Designing a minibinder against the flagellar brake protein YcgR

The target is the flagellar brake protein YcgR from Paracandidimonas soli.

Target sequence: MSHHDPDLQITAPLEILSVLRSLEERNTLIHLHVPGRQLAIITTVLQIDDGKQTIIIDNASEDDLNNRLLRASSLSMEAQLDRIRILFSVNGVRASMFDGKPALEIPFPDSITRLQRREYYRIDIPLSDTATCAMQLPVQPYTLKLSIRDISCGGLSLLDQDHVLEKSLGTVFDYCTLQLPEQPPLKLSMKVVRAVPEKLANEKVILRVGCAFINISNPARMQLQRYVSQLERKAIARQRGLD

Starting binder, a 94-residue minibinder: MYLIFLRLFLQAIRIVDEDEDGELTEEEKEELKRHLRRLYRLYRSGIATKEEFKEVIENIREFLLKFPSIGVKVWNIVENMVEVIEFRFGIKLN

All the structures and binding effects here are model predictions, and none is an experimental finding.

Trial 1. We begin with L8->Y in the binder's first helix, where the leucine only grazes the target's N27 and L29. Here's the takeaway for L8->Y: predicted binding deteriorates. The tyrosine rests against both target residues and hydrogen bonds to the backbone of N27, so the new contacts don't explain the loss. Already we see that touching more of the target need not help.

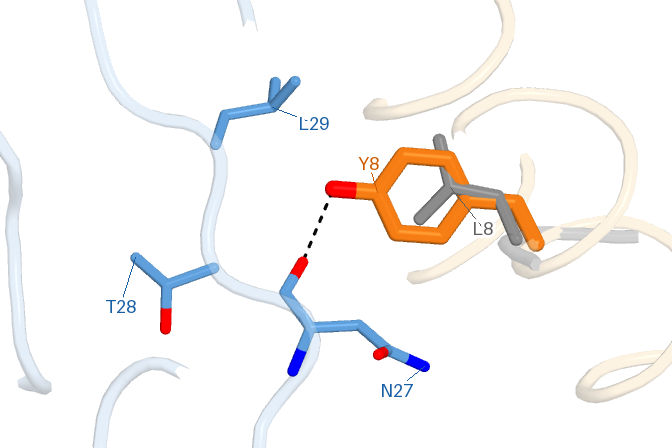
L8->Y near the target's N27, T28 and L29, with the old side chain in gray, the new one in orange and target residues in blue. Dashes in these pictures mark polar contacts in a single prediction; some don't hold up in repeat predictions, and the text doesn't count them.

Trial 2. Next come L3->R and I4->K in helix 1, with L65->I in helix 3. L3 lies against the target's L46 and D58, I4 against its L29, T43 and T44, and both hydrogen bond to D58 through their backbones. L65 just brushes the target's E166. So here's the deal with this variant: it is predicted to bind far worse. No reliable bound arrangement emerges. Positive charges might look attractive beside an aspartate, but they probably sit badly where nonpolar side chains were covering target leucines. With all three changed together, we can't assign the blame.

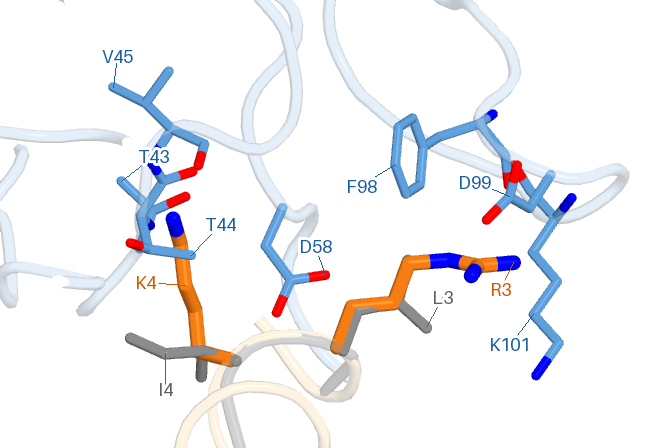
I4->K and L3->R, laid onto the earlier design's pose, with the target's T43, T44, V45, D58, F98, D99 and K101.

Trial 3. Now we try R7->T, R61->F and L65->Q. R7, in helix 1, leans on the target's L46 and hydrogen bonds to its backbone and to N27. In helix 3, R61 and L65 skim the target's L169 and E166, respectively. Under these mutations, the interface is expected to become weaker. The binder shifts, and T7 merely touches N27. Elsewhere, F61 meets the target's R226, Q65 its M222, and the binder's Y2 its K101. These additions may be poor compensation for the arginine's hydrogen bonds.

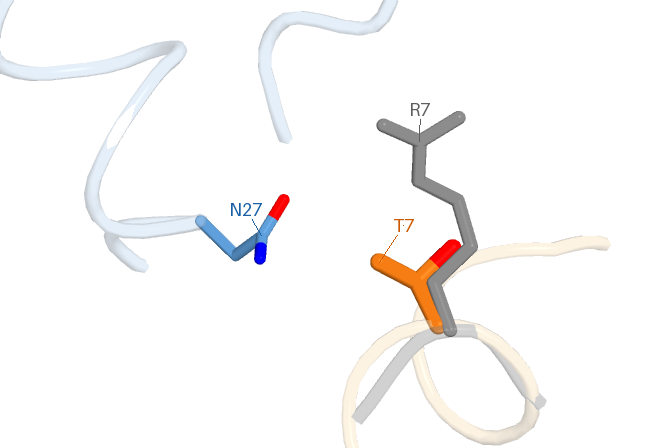
R7->T beside the target's N27, with the old binder laid onto the new pose.

Trial 4. This trial combines I4->L with E83->A and F87->W in helix 4. I4 sits on the target's L29, T43 and T44. E83 hydrogen bonds to the target's H31 and touches L29 and I42, while F87 covers the strand residues I41 and I42. Taken as a set, the mutations appear binding-neutral in the prediction, so we keep the starting design. The pose moves, but L4 preserves the isoleucine's contacts. A83 loses the hydrogen bond and hardly reaches L29, while the larger ring of W87 extends to the target's A40. A loss and a gain could be cancelling out.

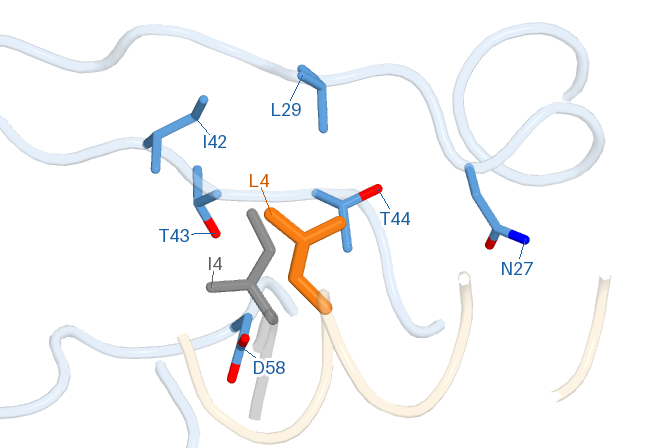
I4->L among the target's N27, L29, I42, T43, T44 and D58.

Trial 5. Here we have L3->Y, I4->P and L65->M. Recall that L3 and I4 bind the target's D58 through their backbones, with side chains on L46 and around T44, while L65 scarcely meets E166. This combination, compared with the running best, produces much looser predicted binding. The model finds no convincing placement for the binder. Proline is a natural suspect, since it has no backbone NH to donate to D58, though its effect isn't isolated.

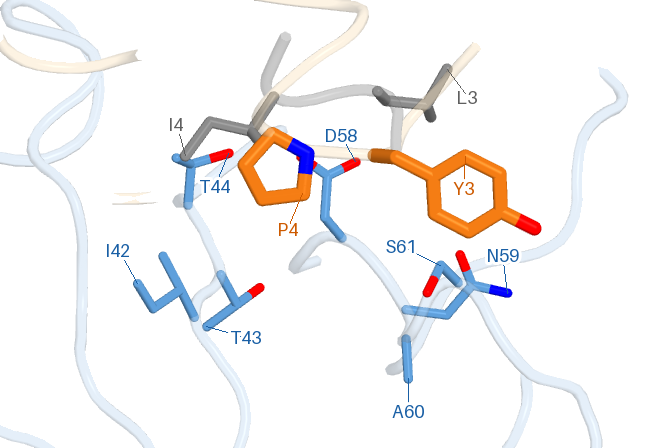
I4->P and L3->Y with the target's I42, T43, T44, D58, N59, A60 and S61.

Trial 6. Let's look at R7->N alone. The arginine spans the target's N27 and the backbone of L46, hydrogen bonding to both. Here's the takeaway for R7->N: computed binding deteriorates. The binder changes position, and the asparagine only brushes those residues. Like the threonine earlier, it is polar but short, which suggests that this position needs reach as well as hydrogen bond donors.

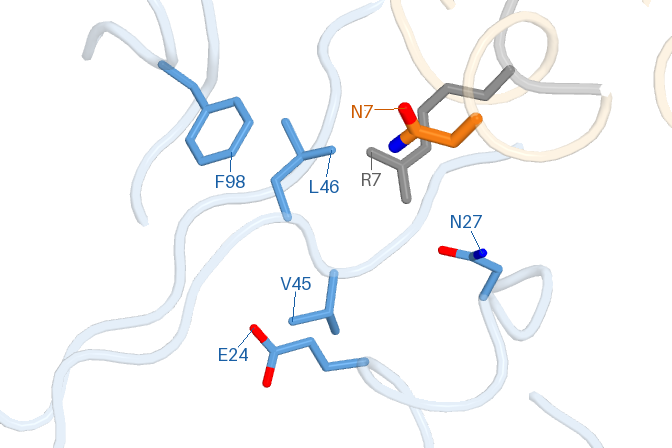
R7->N with the target's E24, N27, V45, L46 and F98.

Trial 7. The mutations are I4->V, L65->A and W75->Y. I4 contacts the target's L29, T43, T44 and D58, L65 grazes its E166, and W75, in helix 4, has no lasting target contact. So here's the deal with this variant: it binds better in the model, and all three mutations enter the running best. V4 lets go of L29 but keeps the rest, while A65 and Y75 make no steady contact. The binder shifts, and its F87 now reaches the target's A40 too. Smaller side chains may let it settle more comfortably, although no single mutation can take the credit.

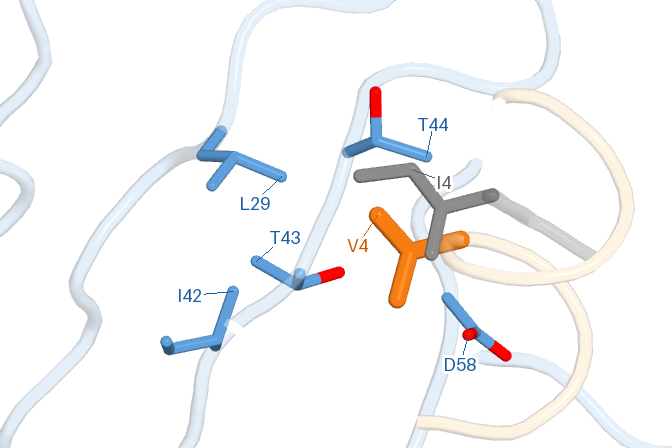
I4->V with the target's L29, I42, T43, T44 and D58.

Trial 8. We turn to N80->I and F87->M in helix 4, plus N94->V at the binder's tail. N80 rests on the target's L29, F87 covers its A40, I41 and I42, and N94 has no steady partner. Under these mutations, the interface is predicted to become much weaker. There is no trustworthy complex to inspect. Flexible methionine may be a poor substitute for a flat ring on that strand, or a branched isoleucine may fit badly beside L29.

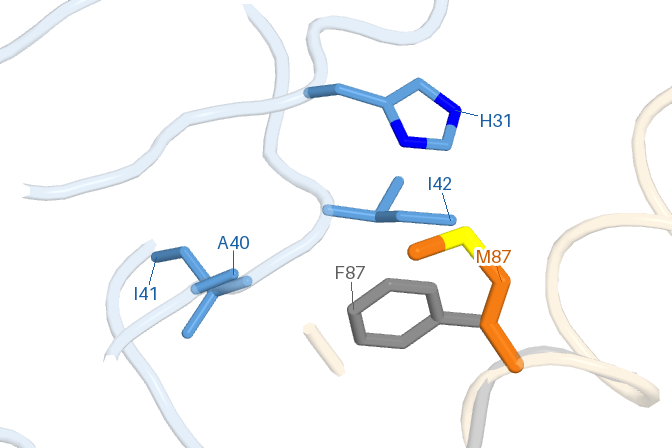
F87->M, laid onto the earlier design's pose, with the target's H31, A40, I41 and I42.

Trial 9. Now take M1->L, V4->I and Q11->H. M1, just ahead of helix 1, touches the target's I42, and its backbone hydrogen bonds to D58 and to the backbone of N59. V4 sits on the target's T43 and T44, and Q11 hydrogen bonds to its N27. Taken together, these appear to disfavor binding in the model. L1 keeps the N59 bond but trades I42 and D58 for the target's S61. I4 regains L29, and H11 leans on the target's R26 without bonding to N27. The binder's L3 also stops packing against D58, and R7 loses its bond to the L46 backbone. The cost plausibly comes from this thinning of helix 1's hydrogen bonds.

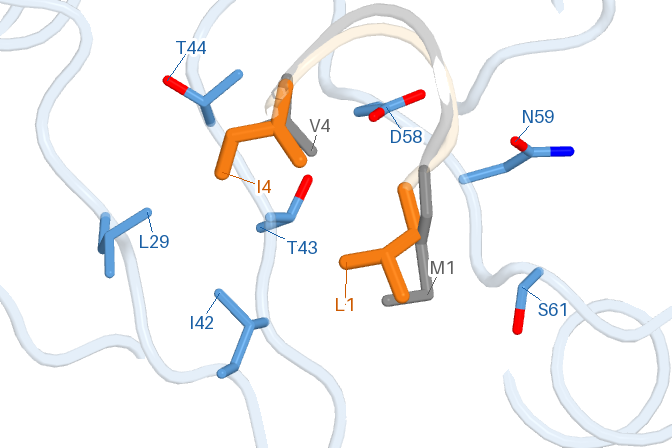
V4->I and M1->L with the target's L29, I42, T43, T44, D58, N59 and S61, the old binder laid onto the new pose.

Trial 10. V72->D, Y75->M and V84->T all fall in helix 4. Of the old residues, only V84 has a steady partner, the target's L29. This set, compared with the running best, produces far looser computed binding. The pose shifts, T84 only skims the target's L29 and I42, and D72 and M75 hold no contact. Threonine is about valine's size, but its hydroxyl may be unwelcome on a nonpolar patch. The other mutations could also disturb the binder's own fold.

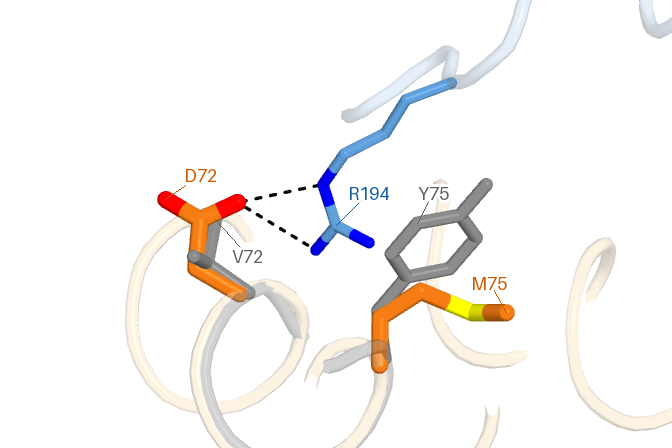
V72->D and Y75->M with the target's R194, the old binder laid onto the new pose.

Trial 11. Staying in helix 4, we try P68->I, Y75->S and E83->D. P68 and Y75 have no steady target contact, while E83 lies on the target's L29 and hydrogen bonds to its H31. Here's the takeaway for this trio: predicted binding deteriorates sharply. I68 and S75 find no partners, and the shorter D83 loses H31, only grazing L29 and I42. But alanine lost that same bond in trial 4 with no net penalty. So the trouble may be a charge held near nonpolar residues, or damage within the binder from the other mutations.

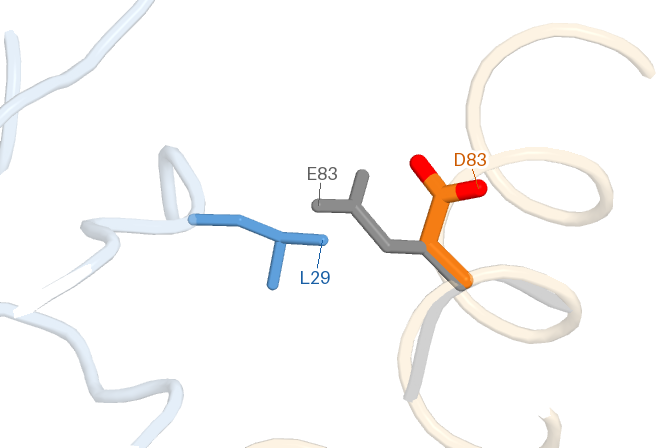
E83->D beside the target's L29, with the old binder laid onto the new pose.

Trial 12. Next are L10->G and A12->M in helix 1, and V72->H in helix 4. None of these positions is in steady contact with the target. So here's the deal with this variant: it is predicted to bind better, and it becomes the running best, with all three mutations. The new residues make no lasting target contacts either, so the interface doesn't explain the gain. An indirect effect on how the helices sit together is possible.

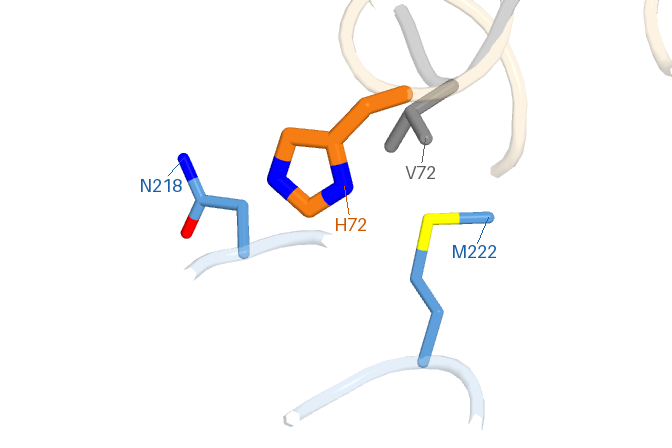
V72->H with the target's N218 and M222, the old binder laid onto the new pose.

Trial 13. F87->Y adds a hydroxyl to the binder ring that covers the target's A40, I41 and I42. Under F87->Y, the modelled interface becomes weaker. The tyrosine stays on both isoleucines and hydrogen bonds to the backbone of A40, but no longer packs against that residue, and the binder's V4 loses the target's T43. The new bond may not repay the cost of taking a hydroxyl out of water.

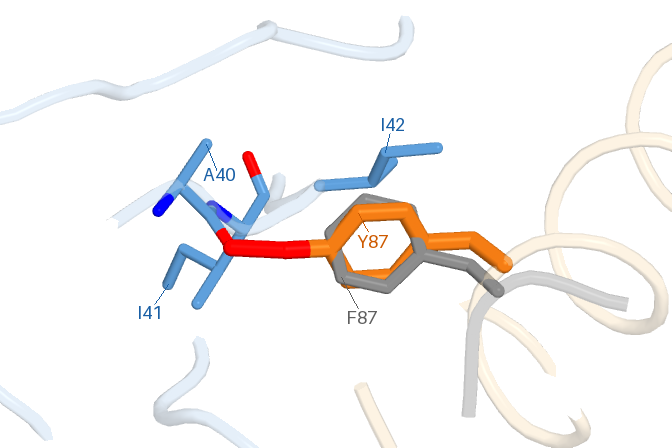
F87->Y with the target's A40, I41 and I42.

Trial 14. Back in helix 1, we try L3->F. The leucine touches the target's L46 and D58, with a backbone hydrogen bond to D58. Taken on its own, L3->F appears to favor binding in the prediction, and it joins the running best. The phenylalanine keeps those contacts and extends to the target's F98, D99 and K101. Its ring probably fills space that leucine left open, with an aromatic neighbor and the hydrocarbon stretch of a lysine to lean on. The binder's V4 loses T43 here too, so that contact seems dispensable.

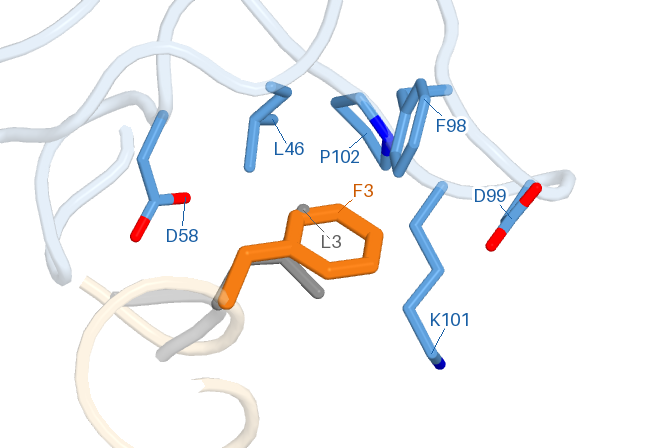
L3->F with the target's L46, D58, F98, D99, K101 and P102.

Trial 15. E62->K reverses a charge in helix 3, at a position with no steady target contact. This mutation, compared with the running best, produces about equivalent predicted binding, and we leave it behind. The lysine finds no partner either, which is presumably why the charge matters so little.

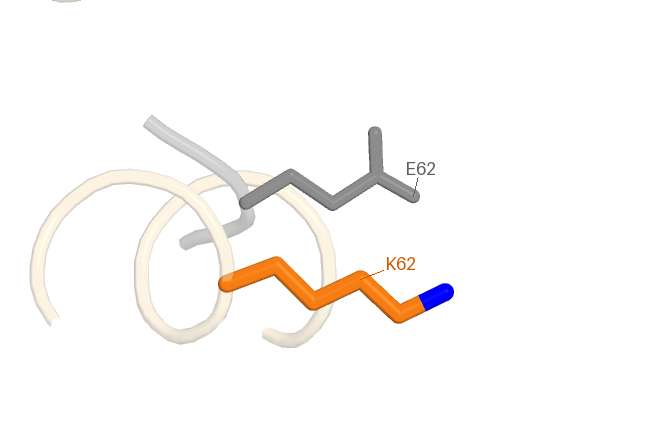
E62->K, with no target residue close enough to be drawn.

Trial 16. Now consider V4->H. The valine sits on the target's T44, its backbone bonded to D58. Here's the takeaway for V4->H: computed binding deteriorates severely. The histidine keeps those contacts, adds the target's L29 and I42, and makes its own hydrogen bond to D58. But the binder moves. R7 swaps its bond to the target's L46 backbone for one to N27, Q11 loses N27, and E83 comes off L29. A polar ring in this spot seems to pry the surrounding interface out of place.

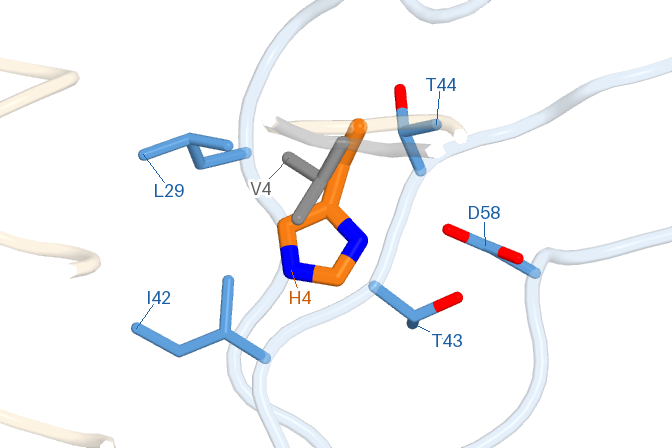
V4->H with the target's L29, I42, T43, T44 and D58, the old binder laid onto the new pose.

Trial 17. We combine F9->Y in helix 1, D21->E in a loop and E62->K in helix 3. None of the old residues holds a target contact. So here's the deal with this variant: it is expected to bind about the same, and the running best stays as it is. The replacements don't engage the target either, which fits two conservative swaps and a charge change already seen to be tolerated.

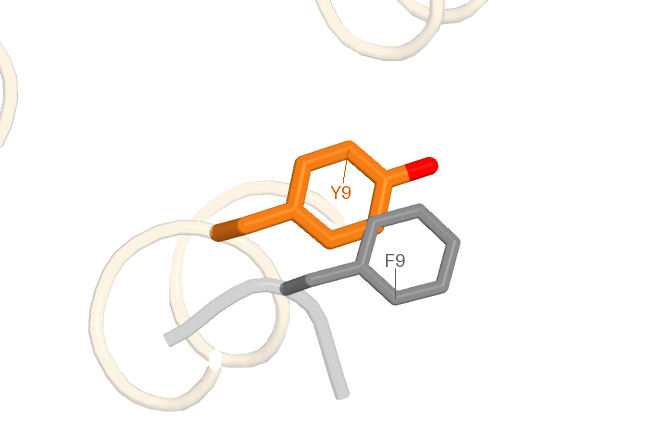
F9->Y, with no target residue near enough to be drawn.

Trial 18. Here the mutations are M1->L, F3->L and R88->K. M1 makes a backbone bond with the target's N59, F3 spreads across its L46, D58, F98, D99 and K101, and R88, in helix 4, grazes its S61. Under these mutations, the predicted interface becomes much weaker. L1 adds contacts with the target's I42 and S61 and a backbone bond to D58, and K88 still just brushes S61. L3 gives up F98, D99 and K101. That reverses the gain of trial 14 and is probably part of the loss, though the other mutations may contribute.

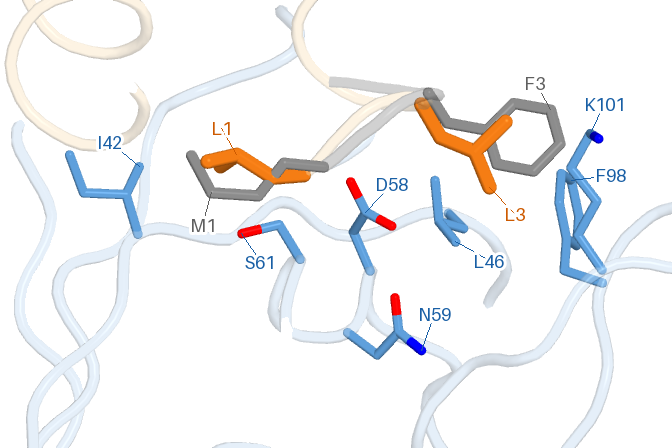
F3->L and M1->L with the target's I42, L46, D58, N59, S61, F98 and K101, the old binder laid onto the new pose.

The best design overall is the one from trial 14, carrying L3->F, I4->V, L10->G, A12->M, L65->A, V72->H and W75->Y. It is predicted to bind far better than the starting design, with a confidently modelled interface.

Final binder: MYFVFLRLFGQMIRIVDEDEDGELTEEEKEELKRHLRRLYRLYRSGIATKEEFKEVIENIREFLAKFPSIGHKVYNIVENMVEVIEFRFGIKLN

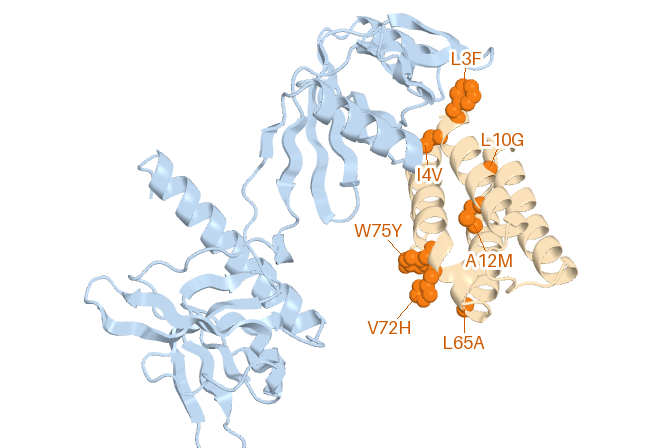
The whole final complex, with the target in pale blue, the binder in pale orange and the side chains that differ from the start as orange spheres.

So what does this target want? The predictions favor a binder that presents helices 1 and 4. At the start of helix 1, the backbone of binder positions 2 to 4 bonds to the target's D58, while M1 pairs with N59 and Y2 rests on K101. Position 3 does best with phenylalanine, reaching from the target's L46 to F98, D99 and K101. Position 4 suits a compact nonpolar residue, with valine in the best design. Position 7 favors a long arginine that can reach the target's V45 and L46 backbone, and Q11 supplies a hydrogen bond to N27.

On helix 4, the predictions favor keeping N80 and nonpolar V84 against the target's L29, E83 within reach of H31, and phenylalanine at 87 over I41 and I42. Alanine at 83 and tryptophan at 87 are tolerated in one combination.

The clearest things to avoid, as single mutations, are histidine at binder position 4, asparagine at 7, and tyrosine at 8 or 87. Charges at 3 and 4, proline at 4, threonine at 84 and aspartate at 83 are also suspect, though seen only alongside other changes. Above all, the predictions favor additions that preserve the existing fit, since a new hydrogen bond can cost more than it brings.